# Nanobody design against a Flavobacteriales DUF2442 domain-containing protein

Target sequence: MSTRKPIIQDPVNALIREHGVRITAVHAIKDANLLLVMLNSGRLEFPLDSFQRLAKATAAQLSRYELLPDGAGVEWPELDEHLSLRGFLLSTMSRMLTRPTRTVSRRSKRAVA

Starting nanobody (numbered sequentially, not by an antibody scheme): QVQLVESGGGLVQVGGSLRLSCVVSGSDFSDSLIGWYRQAPGKRREMVADITGSGSPNYAGSVKGRFTISRDNAKKTSYLQMNNVKPEDTGVYYCRLYGYHYYWGQGTQVTVSS

This is the structural model for those sequences.
Amino acid sequence: MSTRKPIIQDPVNALIREHGVRITAVHAIKDANLLLVMLNSGRLEFPLDSFQRLAKATAAQLSRYELLPDGAGVEWPELDEHLSLRGFLLSTMSRMLTRPTRTVSRRSKRAVA
Amino acid sequence: QVQLVESGGGLVQVGGSLRLSCVVSGSDFSDSLIGWYRQAPGKRREMVADITGSGSPNYAGSVKGRFTISRDNAKKTSYLQMNNVKPEDTGVYYCRLYGYHYYWGQGTQVTVSS
């Protein structure tokens, strides 16, 4: 009987699969504190220092990465760091959902400095 | 601290069956996608099957209908049932845990002989 309600799915992974989203490259720009994660459908941007092992690395080490064959992740073998596309998307969503809103009191925090 | 250990590989005749197991420790297994990949000599590692924490499987076209992936969240284990094996199924089979980070097992050799 096909009336069974779908159990909690991994909606991020389902969207990745449905739309064929893949990592195509990463670019770490230390001077700008920036990690660009290039996708076949766009790009994601992160503060490089939000990734401890990447923040400590040299530019040369950061350039030596490997993509999973299906583009579902990236690794830096020298840094023992293995980041998934799912993790990047969840981190983006989390940052957007938990960032300060329009309240004036939150803007007075030292986070702007 | 996350470890994945595959077992159950070996020799199997064409048309035969084999069951692989992957035991995971040190992770939130039930929240992660777990899957099986294989690599033949001189070829890239390719996806065979994966299964979500809630039990929704996905298969590569080349194995669909012949292989079955499953998971037991209480035992933190994934199984790959390989039926009607073909020579092209020969390779090293790796499990992968795919959450916020991803992890590979060490691999188990499967050799299909005529």

All structures and binding outcomes described here come from computation, not measurement.

## 1. D50→W, Y100→N

In the starting design, CDR2 residue D50 forms a salt bridge with target R17. CDR3 residue Y100 hydrogen-bonds through its backbone to target S84 and rests against G87 and S91 in a target helix.

The mutant is predicted to impair binding and has no reliable docked position. Losing the charge pair, the aromatic cover on the helix, or both could be responsible. The starting design remains the current lead.

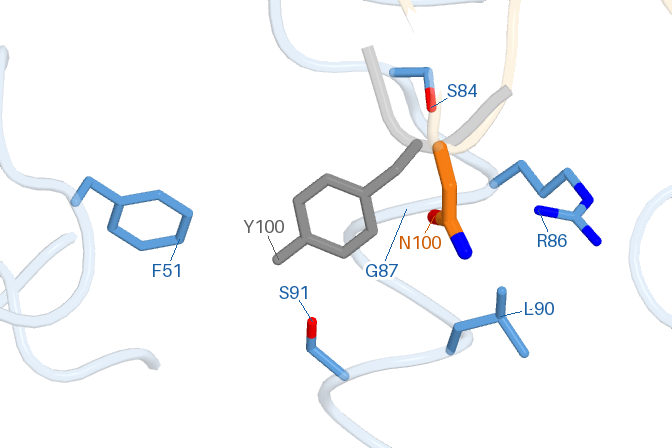
Y100→N, with the old side chain in gray, the new one in orange and target residues, including S84, G87 and S91, in blue. The close-ups each come from a single predicted structure, whose polar contacts are dashed; a bond that most other predictions lack is treated as absent in the text.

## 2. S56→D, Y100→Q, Y102→I

S56 in CDR2 has no steady contact, while Y100 covers target G87 and S91. Y102 in CDR3 lies across target L68, G73, V74 and H82 to S84. It hydrogen-bonds to target V74 and E75 and pairs its backbone with H82.

Predicted affinity decreases, and the complex cannot be modelled with confidence. Removing both rings probably costs packing surface, though the mutations cannot be judged separately.

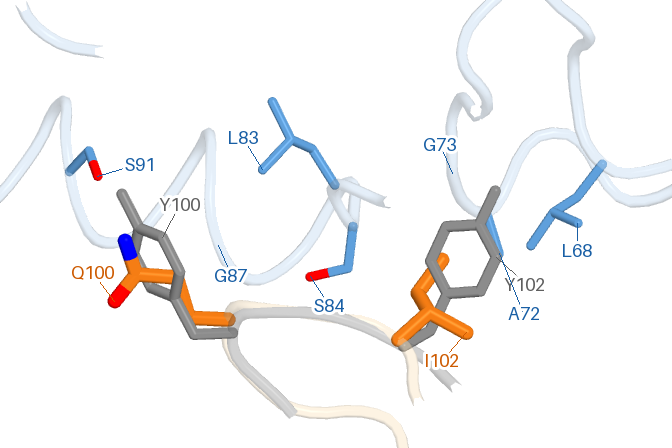
Y102→I and Y100→Q near target L68, G73, L83, G87 and S91.

## 3. D31→E, H101→R

D31 in CDR1 only grazes target R86. H101 in CDR3 hydrogen-bonds to target E81 and leans on L83.

This pair is predicted to stabilize the complex, and the mutant becomes the current lead. R101 forms a salt bridge with target E81 and lies along E81 to L83, while E31 brushes target Q9, D10 and R86. The new charge pair plausibly outweighs both the nearness of positively charged target R53 and the loss of Y102's hydrogen bonds to target V74 and E75.

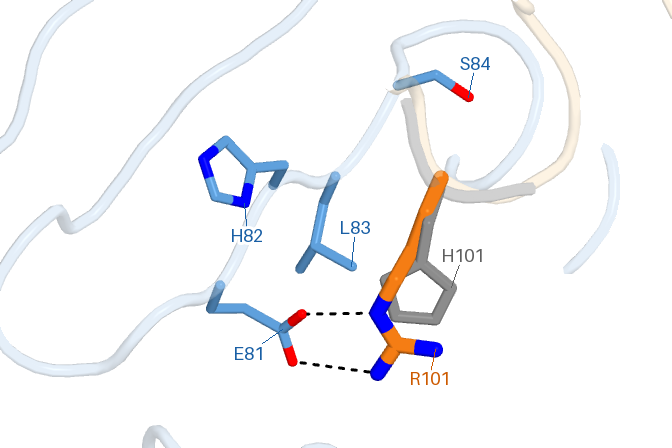
H101→R beside target E81, H82 and L83.

## 4. E31→D, Y98→S

E31 makes only glancing contacts. Y98 in CDR3 sits among target N13, A72, S84 and R86, hydrogen-bonding to the backbone of A72, L85 and R86.

The combination is computed to be strongly unfavorable, with no dependable binding mode. D31 was compatible with docking in the starting design, so suspicion falls on S98, which probably supplies little to replace the tyrosine's interactions.

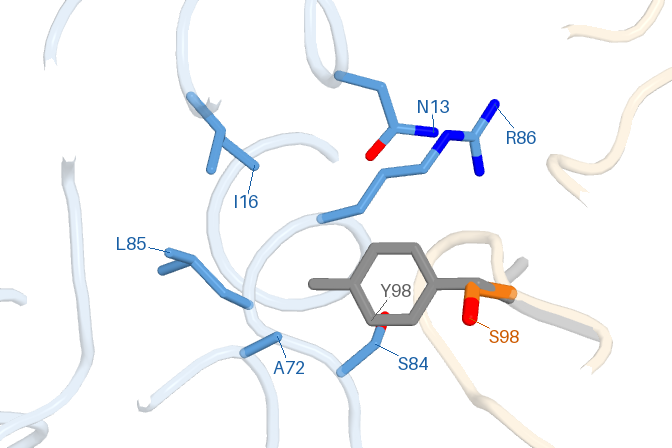
Y98→S, overlaid on the current lead's pose, with target N13, A72, S84 and R86.

## 5. D50→T, Y98→H

D50 pairs with target R17, and Y98 reaches the target backbone at A72, L85 and R86.

Predicted affinity drops sharply, and the nanobody's placement becomes uncertain. Threonine cannot form the salt bridge, and histidine lacks tyrosine's reach. Either could explain the result.

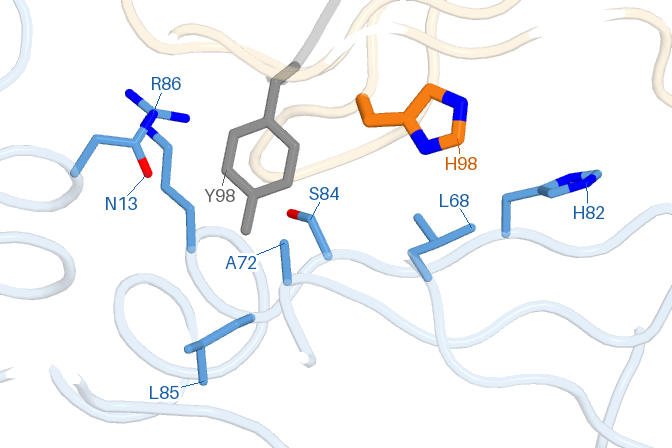
Y98→H among target N13, A72, L85 and R86.

## 6. L33→Y, S54→Q, Y102→I

L33 in CDR1 lightly touches target D10, N13 and R17, and S54 in CDR2 rests on target Q9. Y102 spans the surface from target L68 to the H82–S84 strand.

These mutations are predicted to destabilize the complex, and no convincing pose emerges. As in mutant 2, branched isoleucine may be a poor substitute for a flat ring. The larger residues at 33 and 54 could also crowd the target helix.

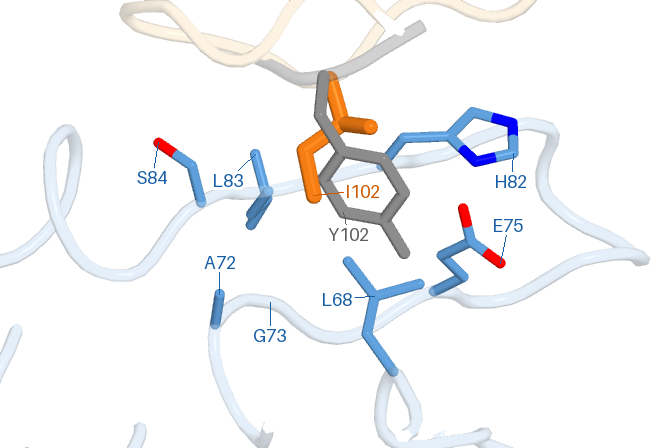
Y102→I with target L68, G73, H82 and L83.

## 7. S32→M, Y98→D, Y102→F

S32 in CDR1 has no lasting target contact. Y98 lies against target N13, A72, S84 and R86, and Y102 covers target L68, G73, V74 and H82 to S84.

The mutant is predicted to improve binding greatly and takes over as the current lead. D98 hydrogen-bonds to target N13 and S84 and sits against R86, whose positive charge may suit it. F102 keeps the ring's contacts and adds packing with target E75, so the hydroxyl appears dispensable. M32 still makes no steady contact.

Elsewhere, binder L33 settles against target N13, and framework Y37 hydrogen-bonds to target D70. Binder Y100 loses its backbone pairing with target S84, and R101 leaves target H82 and L83. No single mutation can be credited with the gain.

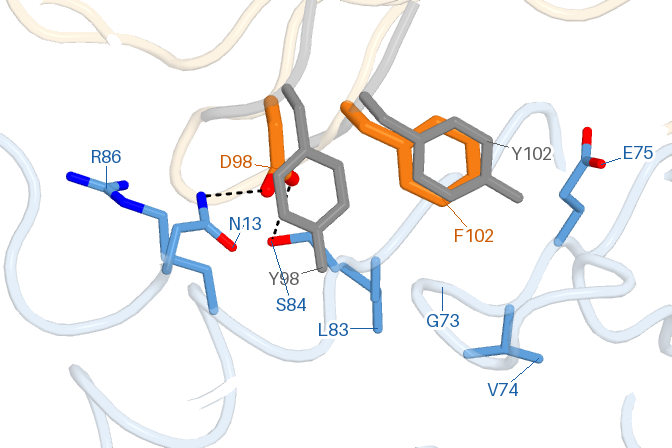
Y102→F and Y98→D with target N13, V74, E75, S84 and R86.

## 8. R101→H, F102→Y

R101 forms a salt bridge with target E81 and hydrogen-bonds to the D80 backbone. F102 covers target L68, G73 to E75 and H82 to S84.

Restoring both starting residues is computed to be unfavorable. H101 hydrogen-bonds to target E81 and touches H82 and L83, while Y102 regains hydrogen bonds to target V74 and E75. These apparently do not make up for the lost salt bridge and the lost bond from binder G99 to target R86.

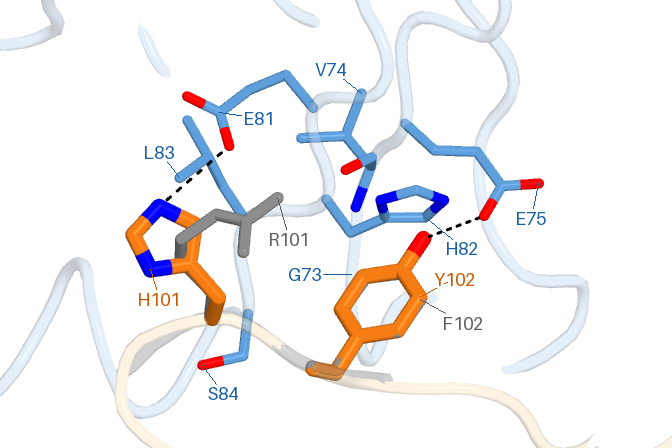
F102→Y and R101→H near target V74, E75, E81 and H82.

## 9. D98→E, R101→H

D98 hydrogen-bonds to target N13 and S84, and R101 engages target D80 and E81.

A large decrease in predicted affinity follows. E98 touches target S84 and R86 without those hydrogen bonds, and H101 contacts only target L83. Binder Y37, G99 and F102 also lose contacts. The drop exceeds that of mutant 8, which also has H101, suggesting that charge alone is insufficient at 98 and that aspartate's shorter length matters.

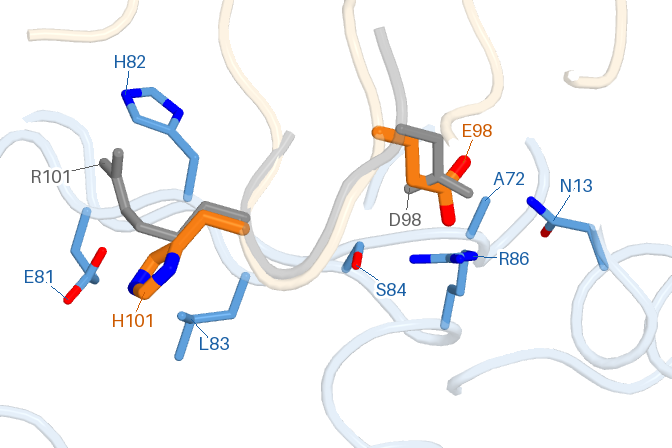
R101→H and D98→E with target N13, E81, L83, S84 and R86.

## 10. T52→E, D98→S

T52 in CDR2 is at the fringe of target R17. D98 bonds to target N13 and S84 and lies against R86.

The pair is predicted to impair binding severely. E52 gains a salt bridge with target R17 and a hydrogen bond to the D10 backbone, but S98 merely grazes target S84. Binder L33 and G99 lose contacts, while S54 and Y100 gain some. Losing aspartate's bonds may outweigh the gains, although placing E52 against acidic target D10 could also be costly.

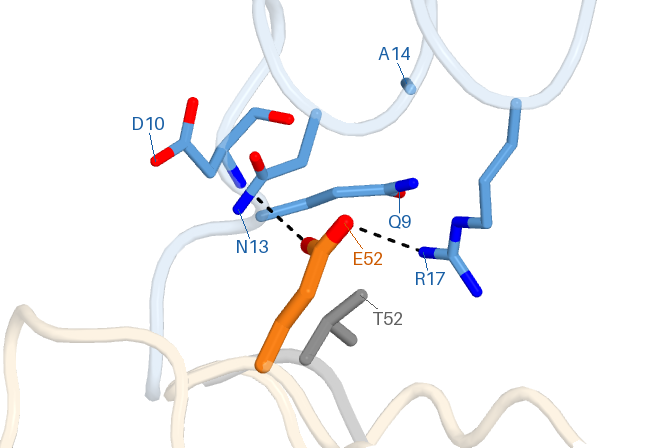
T52→E beside target D10, N13 and R17.

## 11. D50→R, G99→K

D50 is the charge partner of target R17. G99 in CDR3 hydrogen-bonds through its backbone to target S84 and R86.

These changes are predicted to destabilize the complex substantially, leaving no trustworthy pose. R50 would face a like charge in target R17, a likely source of repulsion. The share due to K99 is unclear.

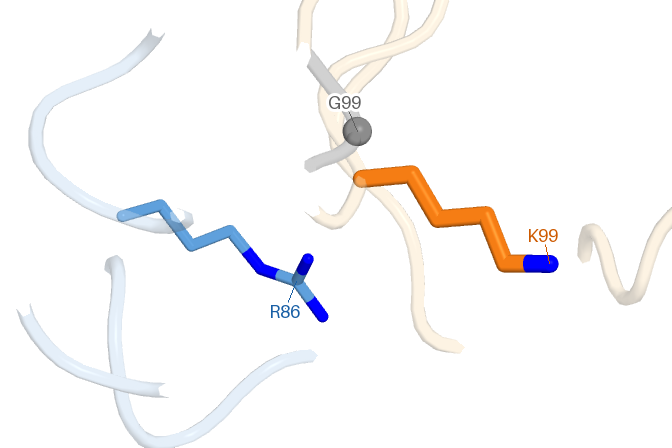
G99→K next to target R86.

## 12. D50→S, F102→V

D50 holds target R17, while F102 spreads over target L68, G73 to E75 and H82 to S84.

The mutant is computed to be highly unfavorable, and its docking is unresolved. Serine removes the charge and valine is much smaller than the ring, so two separate anchors are probably weakened together.

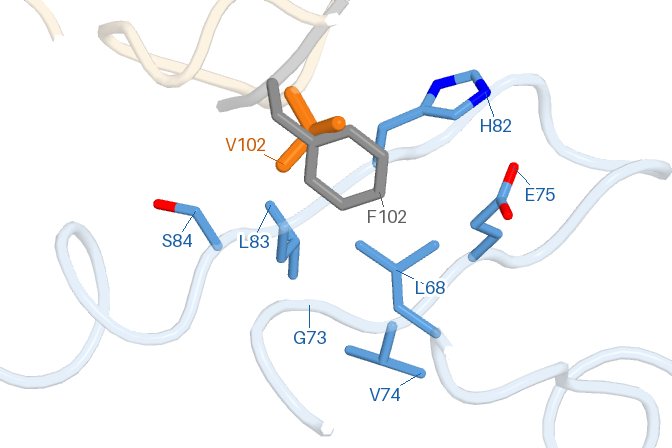
F102→V, superimposed on the current lead's pose, with target L68, V74, H82 and L83.

## 13. E31→K, R101→Y

E31 skims target Q9, D10 and R86. R101 bonds to target D80 and E81.

Predicted affinity falls steeply. K31 keeps the same faint contacts, Y101 touches only target L83, and binder N58 comes away from target R17. The missing salt bridge is a likely cause, although a lysine near target R86 may add repulsion.

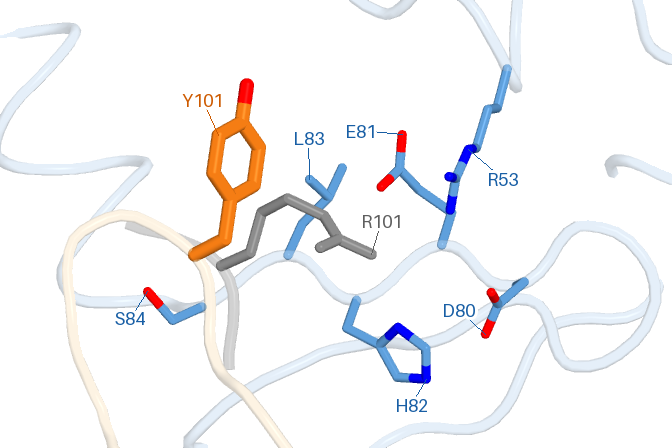
R101→Y near target R53, D80, E81 and L83.

## 14. L33→N, G53→P

L33 rests against target N13, and G53 in CDR2 has no stable target contact.

The mutant is predicted to improve binding and becomes the current lead. N33 hydrogen-bonds to target N13 and contacts R86, while P53 just reaches target D10 and N13. Binder T52 now meets target N13, and S54 hydrogen-bonds to target D10. D98 loses its N13 bond and R86 packing but replaces G99 as a backbone partner of target R86. An amide probably suits this polar helix face, and proline may stiffen CDR2, but their effects are not separated.

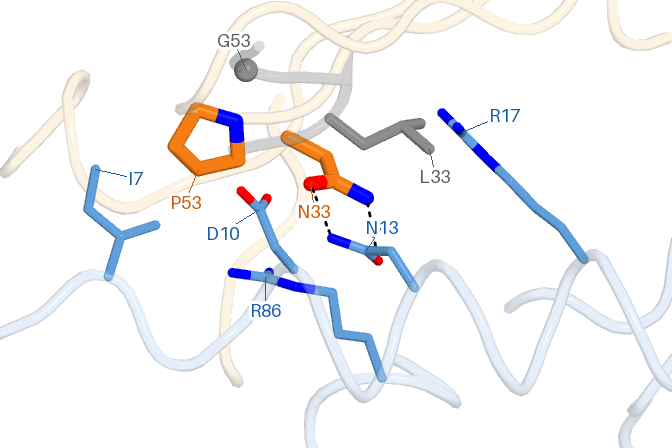
L33→N and G53→P with target D10, N13, R17 and R86.

## 15. S54→Y, R101→Y

S54 hydrogen-bonds to target D10. R101 pairs with target E81 and bonds to the D80 backbone.

The result is computed to be very unfavorable. Y54 lies against target D10 without a hydrogen bond, and Y101 again reaches only target L83. Both mutations trade polar bonds for simple packing, which seems a poor exchange at these acidic sites.

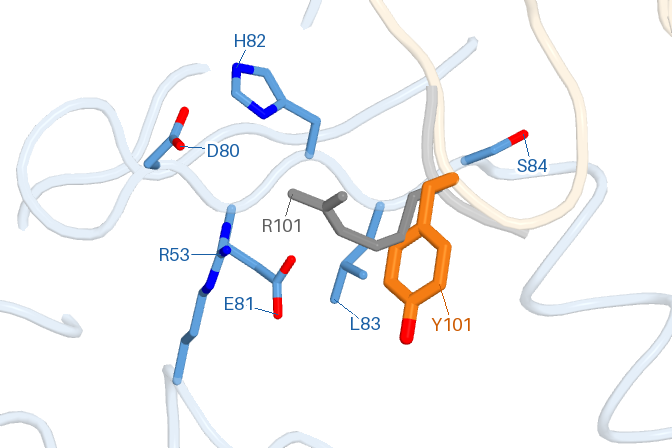
R101→Y alongside target D80, E81, H82 and L83.

## 16. D50→N, S56→G, P57→Y

All three CDR2 residues face target R17. D50 forms the salt bridge, S56 now hydrogen-bonds through its side chain and backbone, and P57 makes slight contact.

Together the mutations are predicted to impair binding heavily, and no pose can be assigned with confidence. Asparagine keeps aspartate's shape without its charge, and glycine removes the hydroxyl, probably loosening the hold on target R17. Replacing proline may also reshape the loop.

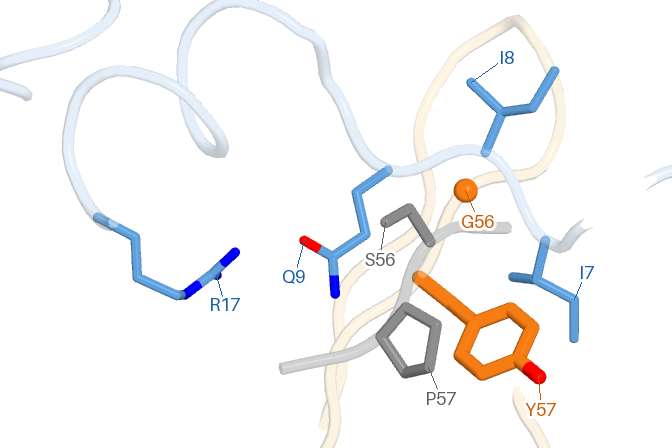
S56→G and P57→Y near target I7, Q9 and R17.

## 17. T52→W, G99→K

T52 hydrogen-bonds to target D10 and touches N13. The backbone of G99 bonds to target S84.

Predicted affinity decreases. W52 lies against target N13, A14 and R17, but the D10 bond disappears, as do the D50 salt bridge and the S56 backbone bond to target R17. K99 keeps its backbone bond, and Y100 gains one to target S84. The bulky indole probably disrupts the contacts around target R17. That K99 can dock here also points to R50 as the greater problem in mutant 11.

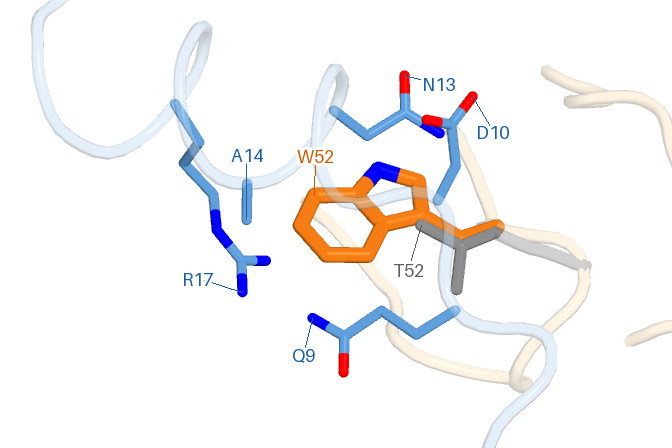
T52→W against target D10, N13, A14 and R17.

## 18. P53→T, F102→L

P53 lightly contacts target D10 and N13. F102 bridges target L68, G73 to E75 and H82 to S84.

The mutant is predicted to destabilize the complex markedly. L102 keeps the backbone pairing and its contacts with target H82 to S84 but no longer reaches L68 or G73 to E75. T53 only brushes target D10, and binder Y37, T52 and S54 each lose a contact. Leucine appears too small to span the patch, and CDR2 may be less well ordered without proline.

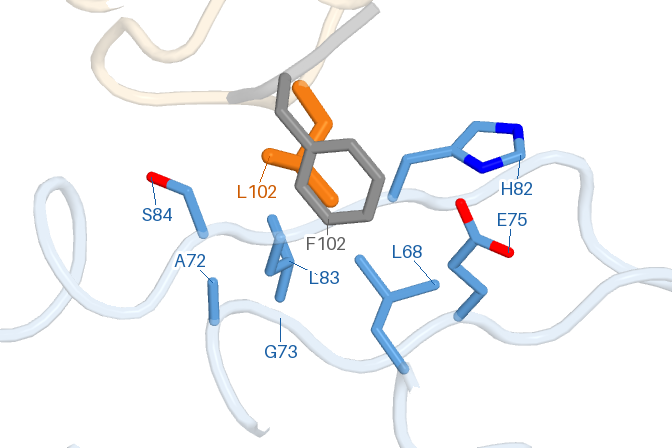
F102→L with target L68, G73, E75, H82 and L83.

## Final design and what the target favors

Mutant 14 is the best design overall, with a confidently modelled interface and much higher predicted affinity than the start. It carries D31→E, S32→M, L33→N, G53→P, Y98→D, H101→R and Y102→F.

Final sequence: QVQLVESGGGLVQVGGSLRLSCVVSGSDFSEMNIGWYRQAPGKRREMVADITPSGSPNYAGSVKGRFTISRDNAKKTSYLQMNNVKPEDTGVYYCRLDGYRFYWGQGTQVTVSS

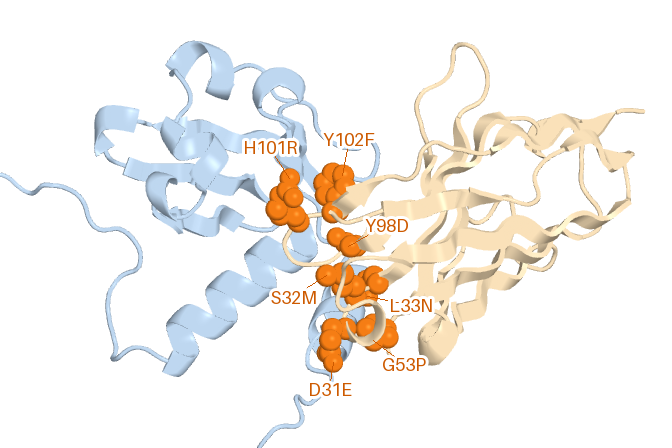
The whole final complex, with the target in pale blue, the binder in pale orange and side chains that differ from the start as orange spheres.

Mutations were always tested in groups, so preferences at single positions are inferences. The predictions favor a CDR3 whose backbone pairs with target H82 and S84. It is best served by a short acid at 98 near target S84 and R86, arginine at 101 for target E81, and an aromatic ring at 102, preferably phenylalanine, spanning target L68, V74 and L83. Y100 covers target G87, L90 and S91, while framework Y37 and W104 bond to target D70 and E75.

On the target helix bearing D10, N13 and R17, the predictions favor compact polar side chains: N33 for target N13, T52 and S54 for target D10, and D50 and S56 for target R17, with P53 possibly steadying the loop. Every mutant that replaces D50 lacks a reliable pose.

The predictions argue against removing the negative charge at 50, adding bulk at 52 or 54, and placing serine, histidine or glutamate at 98. They also disfavor small polar residues at 100, histidine or tyrosine at 101, and aliphatic side chains at 102.